Side-chain changes in a minibinder against a sigma-70 region 4 protein

The target is an RNA polymerase sigma factor 70 region 4 type 2 domain-containing protein from Streptomycetaceae, or possibly one domain of it. Its site combines a helical surface, bearing both hydrophobic and charged side chains, with neighbouring loops.

Target sequence: MPATTPPPARTSPHRPQRTGAAFLDPDFGLRALHDLNHDRYLRYAALLLPAAEAYQAIKAAYDELAERWPRVLAARSPAACAWQTVRRRVCALAGPHPLGSVSHLSETQQDVLVLHLVLDLPKAEVAALTGTDPATVHAHLRSLGSAAGHLA

Starting binder, 72 residues: MTEKEKKIKKKKEMIELLKEEIEYLEEEIEYLRKEGIFEEDPALQTNKTFKLKMLKSMLRHEEEELEKVENQ

Predicted starting complex, target first:
């Protein structure tokens, strides 16, 4: 087993035809995104918006992602692109951040606060949903802990 | 070839393409994990895992649709 040569990586220059057809189709890609994240996107939207507006924001986000789907897949973090689109559409309808006393926090810190502390998502799920990593989420939580004393 | 038979053939072809893509991505993920690359770039692990989960969801959907067509 240790002497086994690793299989050729997909970055091999001789395999380009496998990179695209099904994955680039926005109908397939958005259905997969829906399967993976829709419940969490909807929970986030429903925290900030009445139900009809939450559905409206999420639909608008999916429509925007469909229009630029190849660009989303080419991004460094497709999950981050999807999350940022959802967040933007929700916040456009919601107005100010629901925790106005924390508006001084960065957008990423606000996302971690809402997703982890309000919606009770584990750090790994926050990282997966937002396209970051658990260590980054943990660092933001430590930062939020430092700031929490003056919210009282 | 009937319209049903054309649809079944097309879905079987898509299923095979998805299985091949999944296999290659799983091999890439294992390689990156064994080389310690994910330890140095955990966001890359998140991105590759996200892509793998999306491909598996697409495969599951096509398999469900194939079963529906075959049972019409």
């Amino acid at each position: 087993m240790p002497a086994t040569t690793p299989p050729p990586a997909r970055t091999s220059p001789h395999r380009p035809q496998r990179t695209g057809a099904a994955f680039l189709d926005p109908d397939f890609g958005l259905r997969a995104l829906h399967d993976l994240n829709h419940d969490r996107y909807l929970r986030y939207a429903a925290l900030l918006l009445p139900a009809a507006e939450a559905y409206q924001a999420i639909k608008a986000a999916y429509d925007e992602l469909a229009e630029r789907w190849p660009r989303v897949l080419a991004a460094r973090s497709p999950a981050a692109c999807a999350w940022q689109t959802v967040r933007r559409r929700v916040c456009a309808l919601a107005g100010p951040h629901p925790l106005g006393s924390v508006s001084h926090l960065s957008e990423t810190q606000q996302d971690v606060l809402v997703l982890h502390l309000v919606l009770d998502l584990p750090k790994a799920e926050v990282a997966a949903l937002t396209g970051t990593d658990p260590a980054t989420v943990h660092a933001h939580l430590r930062s939020l802990g430092s700031a929490a004393g003056h919210l009282a | 070839m009937t319209e049903k038979e054309k649809k079944i053939k097309k879905k079987k072809e898509m299923i095979e393409l998805l299985k091949e893509e999944i296999e290659y991505l799983e091999e890439e993920i294992e390689y990156l994990r064994k080389e310690g690359i994910f330890e140095e770039d955990p966001a890359l692990q998140t991105n590759k895992t996200f892509k793998l989960k999306m491909l598996k969801s697409m495969l599951r959907h096509e398999e469900e649709e194939l079963e529906k067509v075959e049972n019409q």

The binder initially meets the target mostly through its second helix, which lies across target Phe28, Ala32, Asp35 and Leu36. All structures and outcomes here are computed rather than measured. Each step is compared with the parent, the best design so far.

Step 1. According to the structural model, M54L decreases binding. Binder Met54, in helix 2, nestles among target Phe23, Gly29, Ala32, Leu36 and Trp69. Shorter, branched leucine may fit less well in this parent, though the variant cannot be placed reliably. The parent stays.

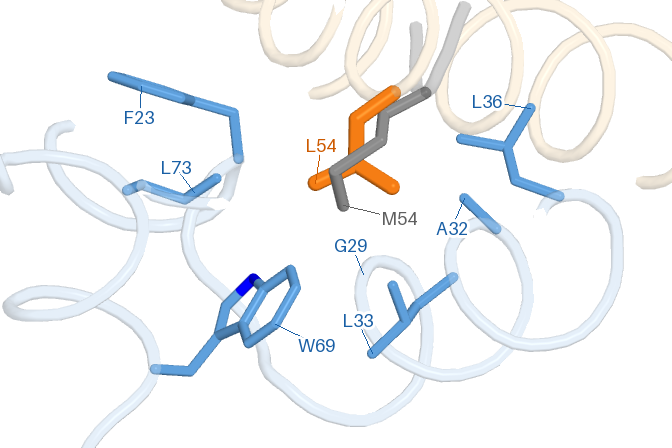
M54L near target Phe23, Leu36 and Trp69, with the old side chain gray, the new one orange and target residues blue. Each close-up shows one of several predicted models, with close polar atoms joined by dashes; the text goes by what most predictions agree on, which may be fewer bonds.

Step 2. Incorporating M14Y/H61E/E62I is predicted to reduce affinity. Binder Met14 and Glu62 lie against target Phe28, while binder His61 hydrogen-bonds to target Arg31. Disturbing these contacts may be costly, but the new arrangement is uncertain and no single mutation can be blamed. All three are dropped.

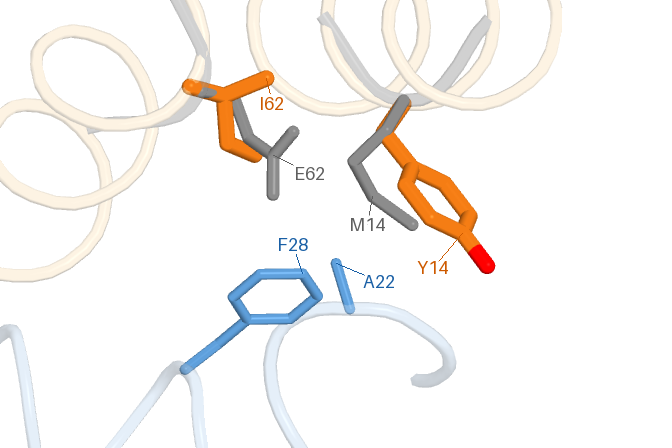
M14Y/E62I overlaid on the parent's pose, beside target Ala22 and Phe28.

Step 3. Upon E27Y, the complex is predicted to form about as readily. Binder Glu27, in helix 1, has no consistent target partner, and the variant's placement is too uncertain to assign tyrosine one. Glutamate stays.

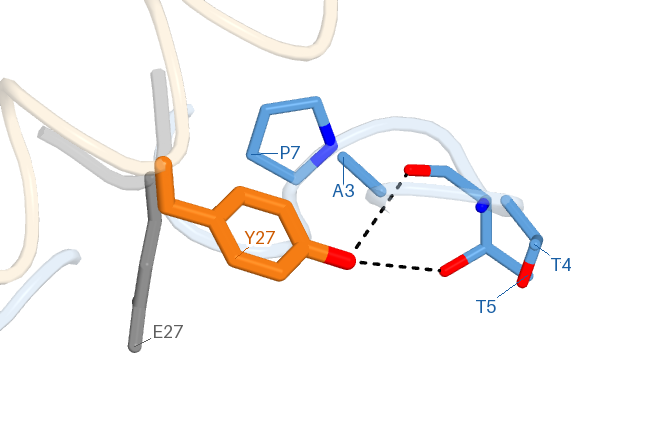
E27Y near target Thr4, Thr5 and Pro7.

Step 4. Basically, E27F/D41Y/A43N pushes predicted binding downward. Binder Glu27 is unengaged, Asp41 in the connecting loop grazes target Arg76, and binder Ala43 brushes target Thr132 and Asp133. Without a dependable variant structure, such marginal contacts leave the loss unexplained. The set is discarded.

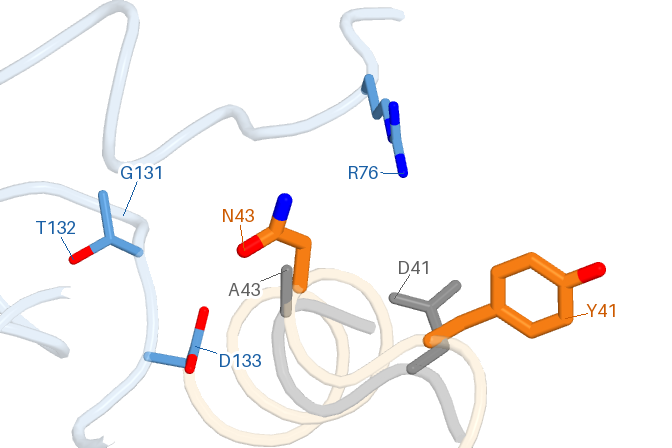
D41Y/A43N overlaid on the parent's pose, near target Arg76, Thr132 and Asp133.

Step 5. Were the binder to take on E20W, the expected result would be little change in binding. Its Glu20, in helix 1, makes no lasting target contact, and no trustworthy position emerges for the large indole ring. The parent stands.

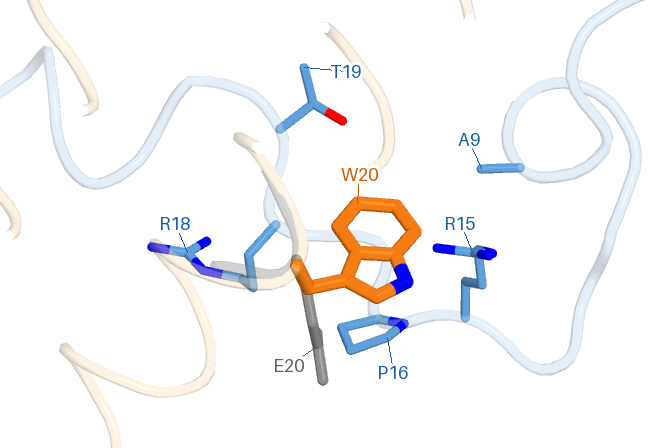
E20W near target Arg15, Pro16 and Arg18.

Step 6. Once M54F is introduced, the modelled interaction weakens. Flexible binder Met54 can follow the surface around target Ala32, Leu36 and Trp69, which a rigid ring may not, although the variant's geometry is unresolved. Neither hydrophobic replacement helps alone, and methionine remains.

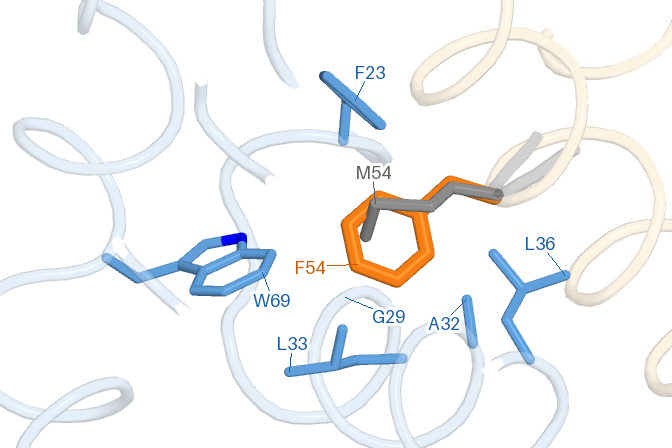
M54F overlaid on the parent's pose, among target Ala32, Leu36 and Trp69.

Step 7. According to the model, P42K/F50I/M58F decreases binding. All three positions lie in binder helix 2: Pro42 meets target Asp133, Phe50 covers target Leu33, Leu36, Pro78 and Ala79, and Met58 touches target Ala22, Phe23 and Phe28. Losing the broad ring at 50 is one plausible cause, but it is not isolated and the new contacts are unknown. None is kept.

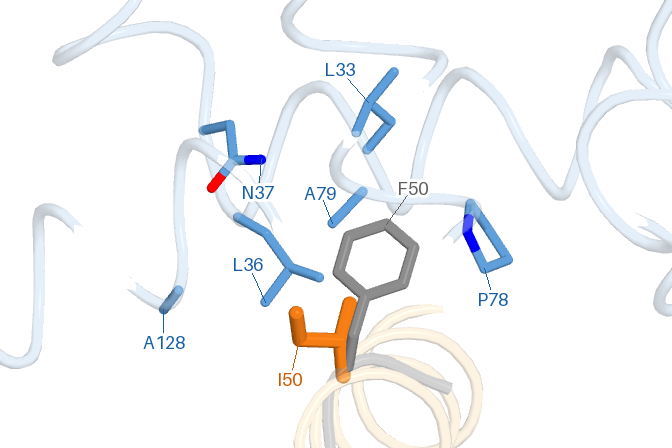
F50I overlaid on the parent's pose, near target Leu36, Pro78 and Ala79.

Step 8. Incorporating L17Y/M54L/E62M is predicted to boost affinity greatly. Where binder Leu17 had no regular partner, the larger Tyr17 reaches from helix 1 to target Gly20, Ala21 and Leu24. Binder Leu54 keeps target Ala32, Leu36 and Trp69, trading Phe23 and Gly29 for Leu33. Binder Met62 gives target Phe28 a nonpolar neighbour in place of a charged one. The whole binder shifts, losing a few packing contacts and gaining others, and its Lys51 now hydrogen-bonds to the backbone of target Leu73. M54L was unfavourable alone, so either its effect depends on context or its companions outweigh it. This triple mutant becomes the parent.

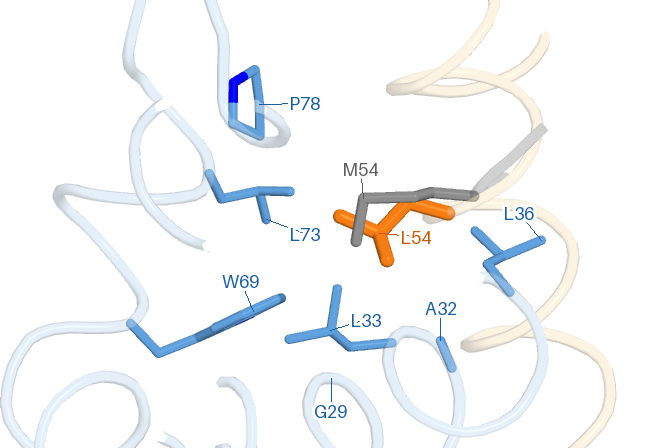
M54L among target Ala32, Leu33, Leu36 and Trp69.

Step 9. Upon M62L, the modelled complex forms about as readily. Both binder side chains rest against target Phe28, suggesting that either nonpolar shape suits the ring. Met62 is retained.

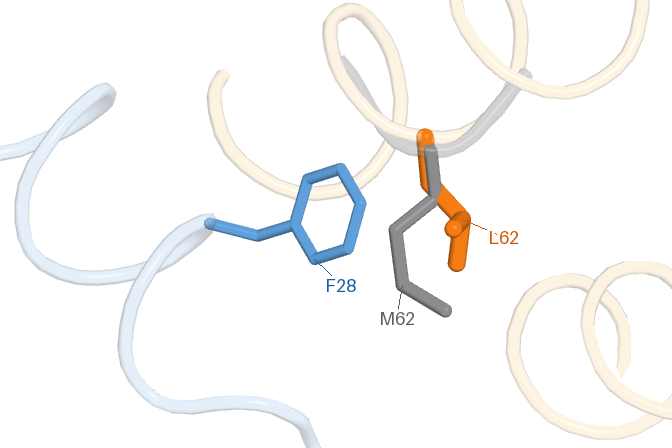
M62L beside target Phe28.

Step 10. R60Q pushes computed binding downward. Binder Arg60, in helix 2, forms a salt bridge with target Asp35, whereas neutral glutamine finds no stable partner. A bridge appears between binder Glu20 and target Arg18, but apparently does not compensate. Arginine stays.

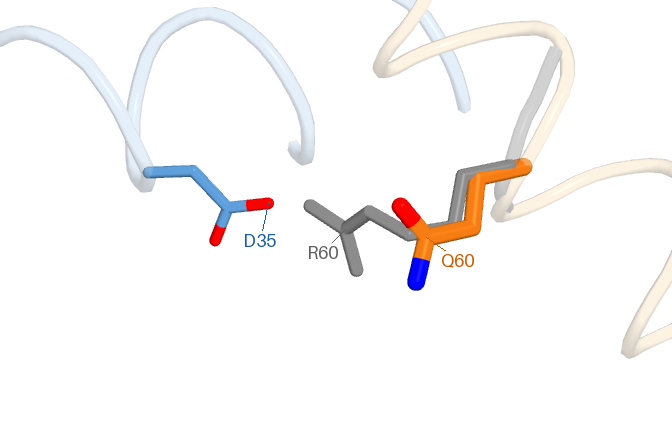
R60Q beside target Asp35.

Step 11. Were the binder to take on E28Y, the predicted result would be a large loss of binding. Its Glu28, in helix 1, only skims target Arg15. Lost charge attraction or added bulk might matter, but so light a contact hardly explains the effect, and the variant has no reliable placement. It is rejected.

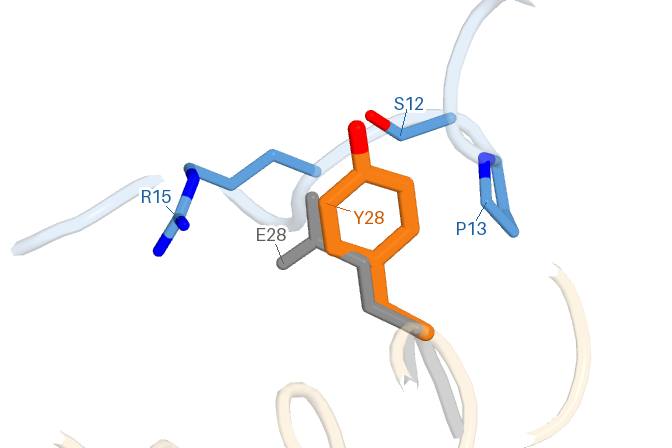
E28Y overlaid on the parent's pose, near target Ser12, Pro13 and Arg15.

Step 12. Once Y24W/Y31D/H61A is introduced, the modelled interaction weakens sharply. Binder Trp24 keeps target Arg15 but loses Pro16. Binder Tyr31 lay against target Pro8 and Thr11, hydrogen-bonding to the latter's backbone, while the small aspartate scarcely reaches target Ser12. Binder Ala61 still touches target Phe28 but lacks histidine's contact with Arg31 and hydrogen bond to Asp35. Binder Ser57 and Arg60 also let go of that aspartate. The damage is plausibly shared between both helices, and the parent is kept.

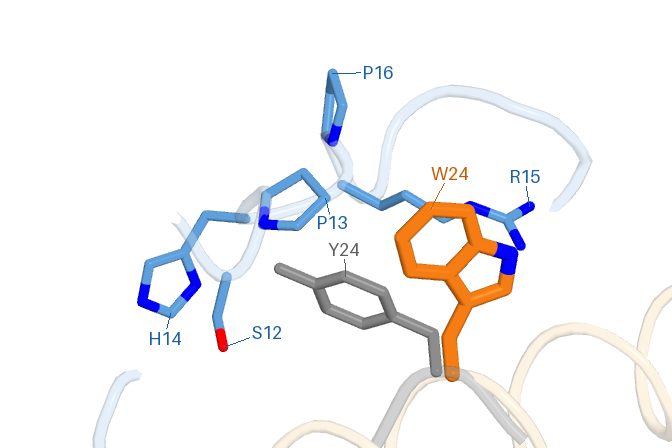
Y24W near target Arg15 and Pro16.

Step 13. According to the model, E35K leaves binding essentially unaffected. Neither side chain at this position in binder helix 1 engages the target, which probably explains why reversing the charge is tolerated. It is not carried forward.

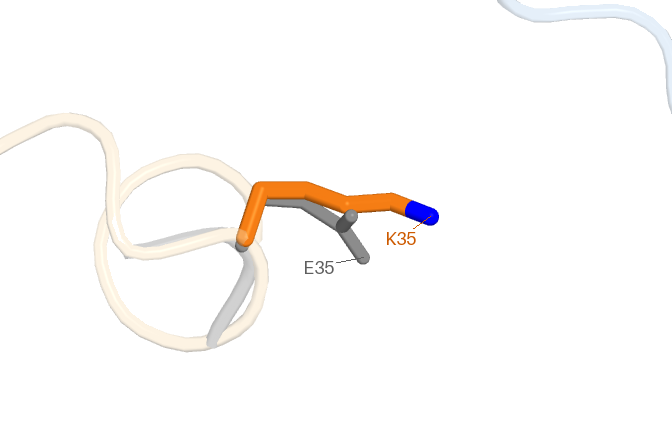
E35K with the parent overlaid on the new pose and no target residue close enough to draw.

Step 14. Incorporating E35I/T46W/F50I is expected to reduce affinity severely. Binder Glu35 is unengaged, but Thr46 hydrogen-bonds to the backbone of target Thr132, and binder Phe50 covers target Leu36, Pro78 and Ala79. Tryptophan may crowd the first spot and isoleucine underfill the second, though no dependable structure confirms either. The set is dropped.

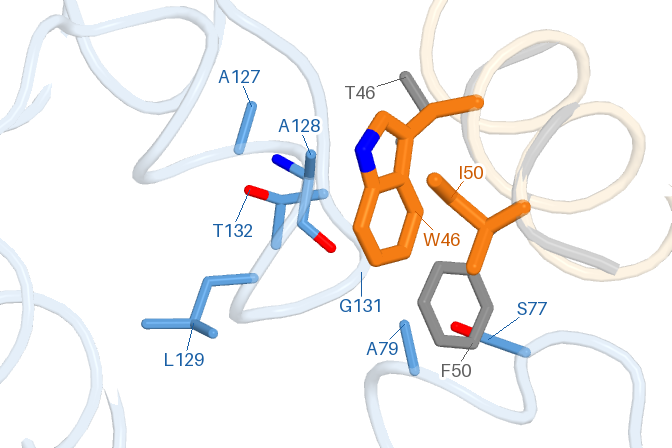
T46W/F50I overlaid on the parent's pose, near target Ala79, Ala128 and Thr132.

Step 15. Upon L18I/E28I/L54M, the complex is predicted to form far less readily. Binder Leu18 touches target Leu24, binder Glu28 grazes target Arg15, and binder Leu54 occupies the hydrophobic patch by target Trp69. The new contacts are uncertain. As in step 11, a large loss accompanies replacing Glu28, but here any of the three could contribute. The parent stays.

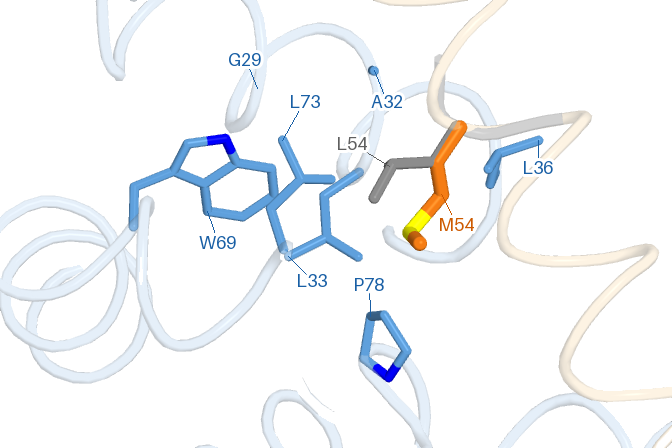
L54M overlaid on the parent's pose, among target Leu33, Leu36 and Trp69.

Step 16. Basically, L18V pushes predicted binding upward. The smaller valine, in binder helix 1, still touches target Leu24, while target Arg18 gains packing from binder Tyr17 and a salt bridge from binder Glu20. Trimming the side chain may let the helix settle better against this loop. L18V is carried forward.

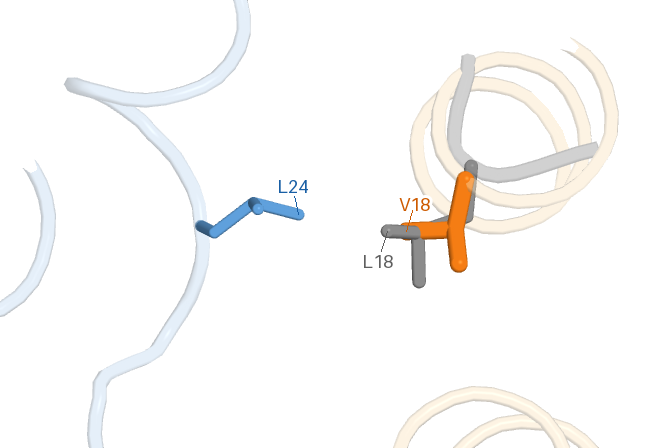
L18V beside target Leu24.

Step 17. Were the binder to take on K11L, the computed result would be improved binding. Its Lys11, in helix 1, has no persistent contact, whereas leucine lies against target Phe28. Binder Met14 also gains target Asp25 and Phe28, although binder Tyr17 loses target Gly20 and a hydrogen bond to the Ala21 backbone. Fuller nonpolar cover of the ring probably outweighs those losses. K11L joins the parent.

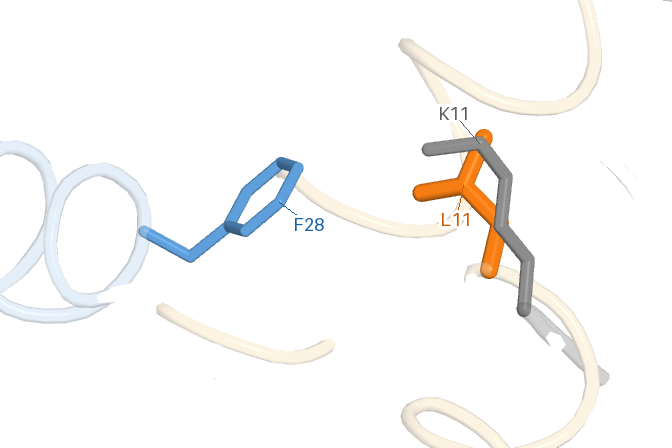
K11L beside target Phe28.

Step 18. Once M62L is introduced into this newer parent, the modelled interaction persists almost unaltered. Leucine contacts target Phe28 as methionine does, though binder His61 slips off that ring. As in step 9, methionine stays.

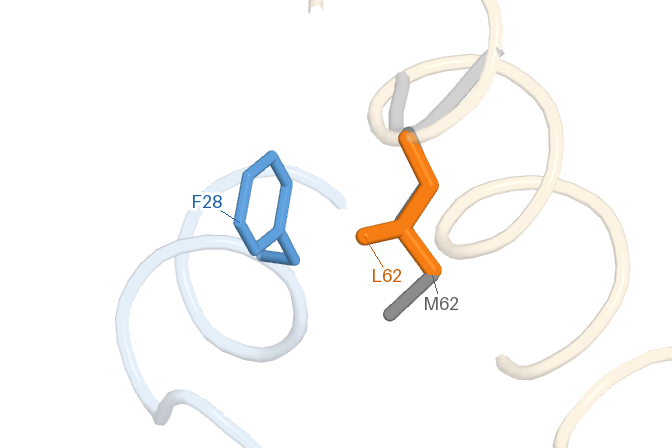
M62L beside target Phe28, with the parent overlaid on the new pose.

Step 19. According to the model, S57D greatly decreases binding. Binder Ser57, in helix 2, sits against target Ala32 and hydrogen-bonds to Asp35, so aspartate here probably brings two negative charges together. The binder shifts, leaving its Asp57 faintly touching target Pro98 through Ser101, and its Thr46, Asn47 and Lys53 lose contacts with target Thr132, Gly131 and Leu36, respectively. The mutation is rejected.

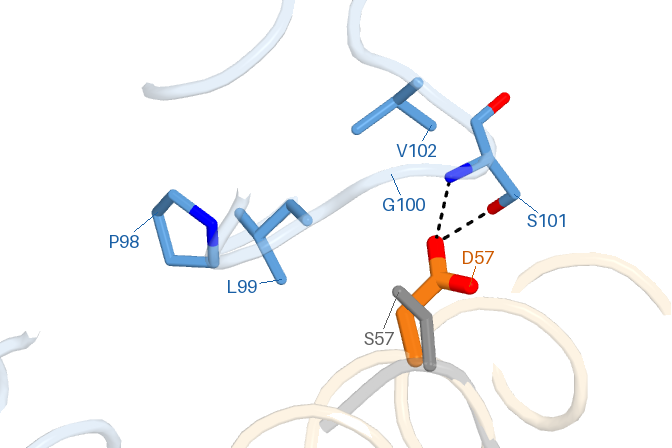
S57D near target Pro98 through Val102, with the parent overlaid on the new pose.

The best design overall carries K11L/L17Y/L18V/M54L/E62M and is predicted to bind far better than the start, with a confidently modelled interface.

Final sequence: MTEKEKKIKKLKEMIEYVKEEIEYLEEEIEYLRKEGIFEEDPALQTNKTFKLKLLKSMLRHMEEELEKVENQ

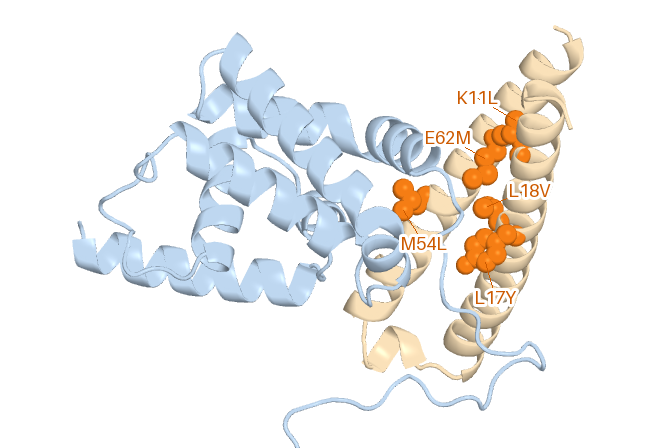
The final complex, with the target pale blue, the binder pale orange and side chains that differ from the start as orange spheres.

Against this target, the predictions favour a hydrophobic face on binder helix 2, with Phe50 and Leu54 covering the surface around target Leu36, although leucine is favoured only in the company of Tyr17 and Met62. Target Phe28 suits nonpolar neighbours: binder Leu11, Met14, and methionine or leucine at 62. On helix 1, aromatic Tyr17 and compact Val18 suit the target loop from Arg18 to Leu24, and binder Glu20 and Glu21 pair with that arginine.

The predictions also favour hydrogen-bonding or positive partners for target Asp35, supplied by binder Ser57, His61 and Arg60. They argue against aspartate at 57, glutamine at 60, tyrosine at 28 and, at least in the starting design, phenylalanine at 54. Binder Tyr31, Thr46 and Phe50 also look worth preserving, though they, like His61, are tested only in combinations.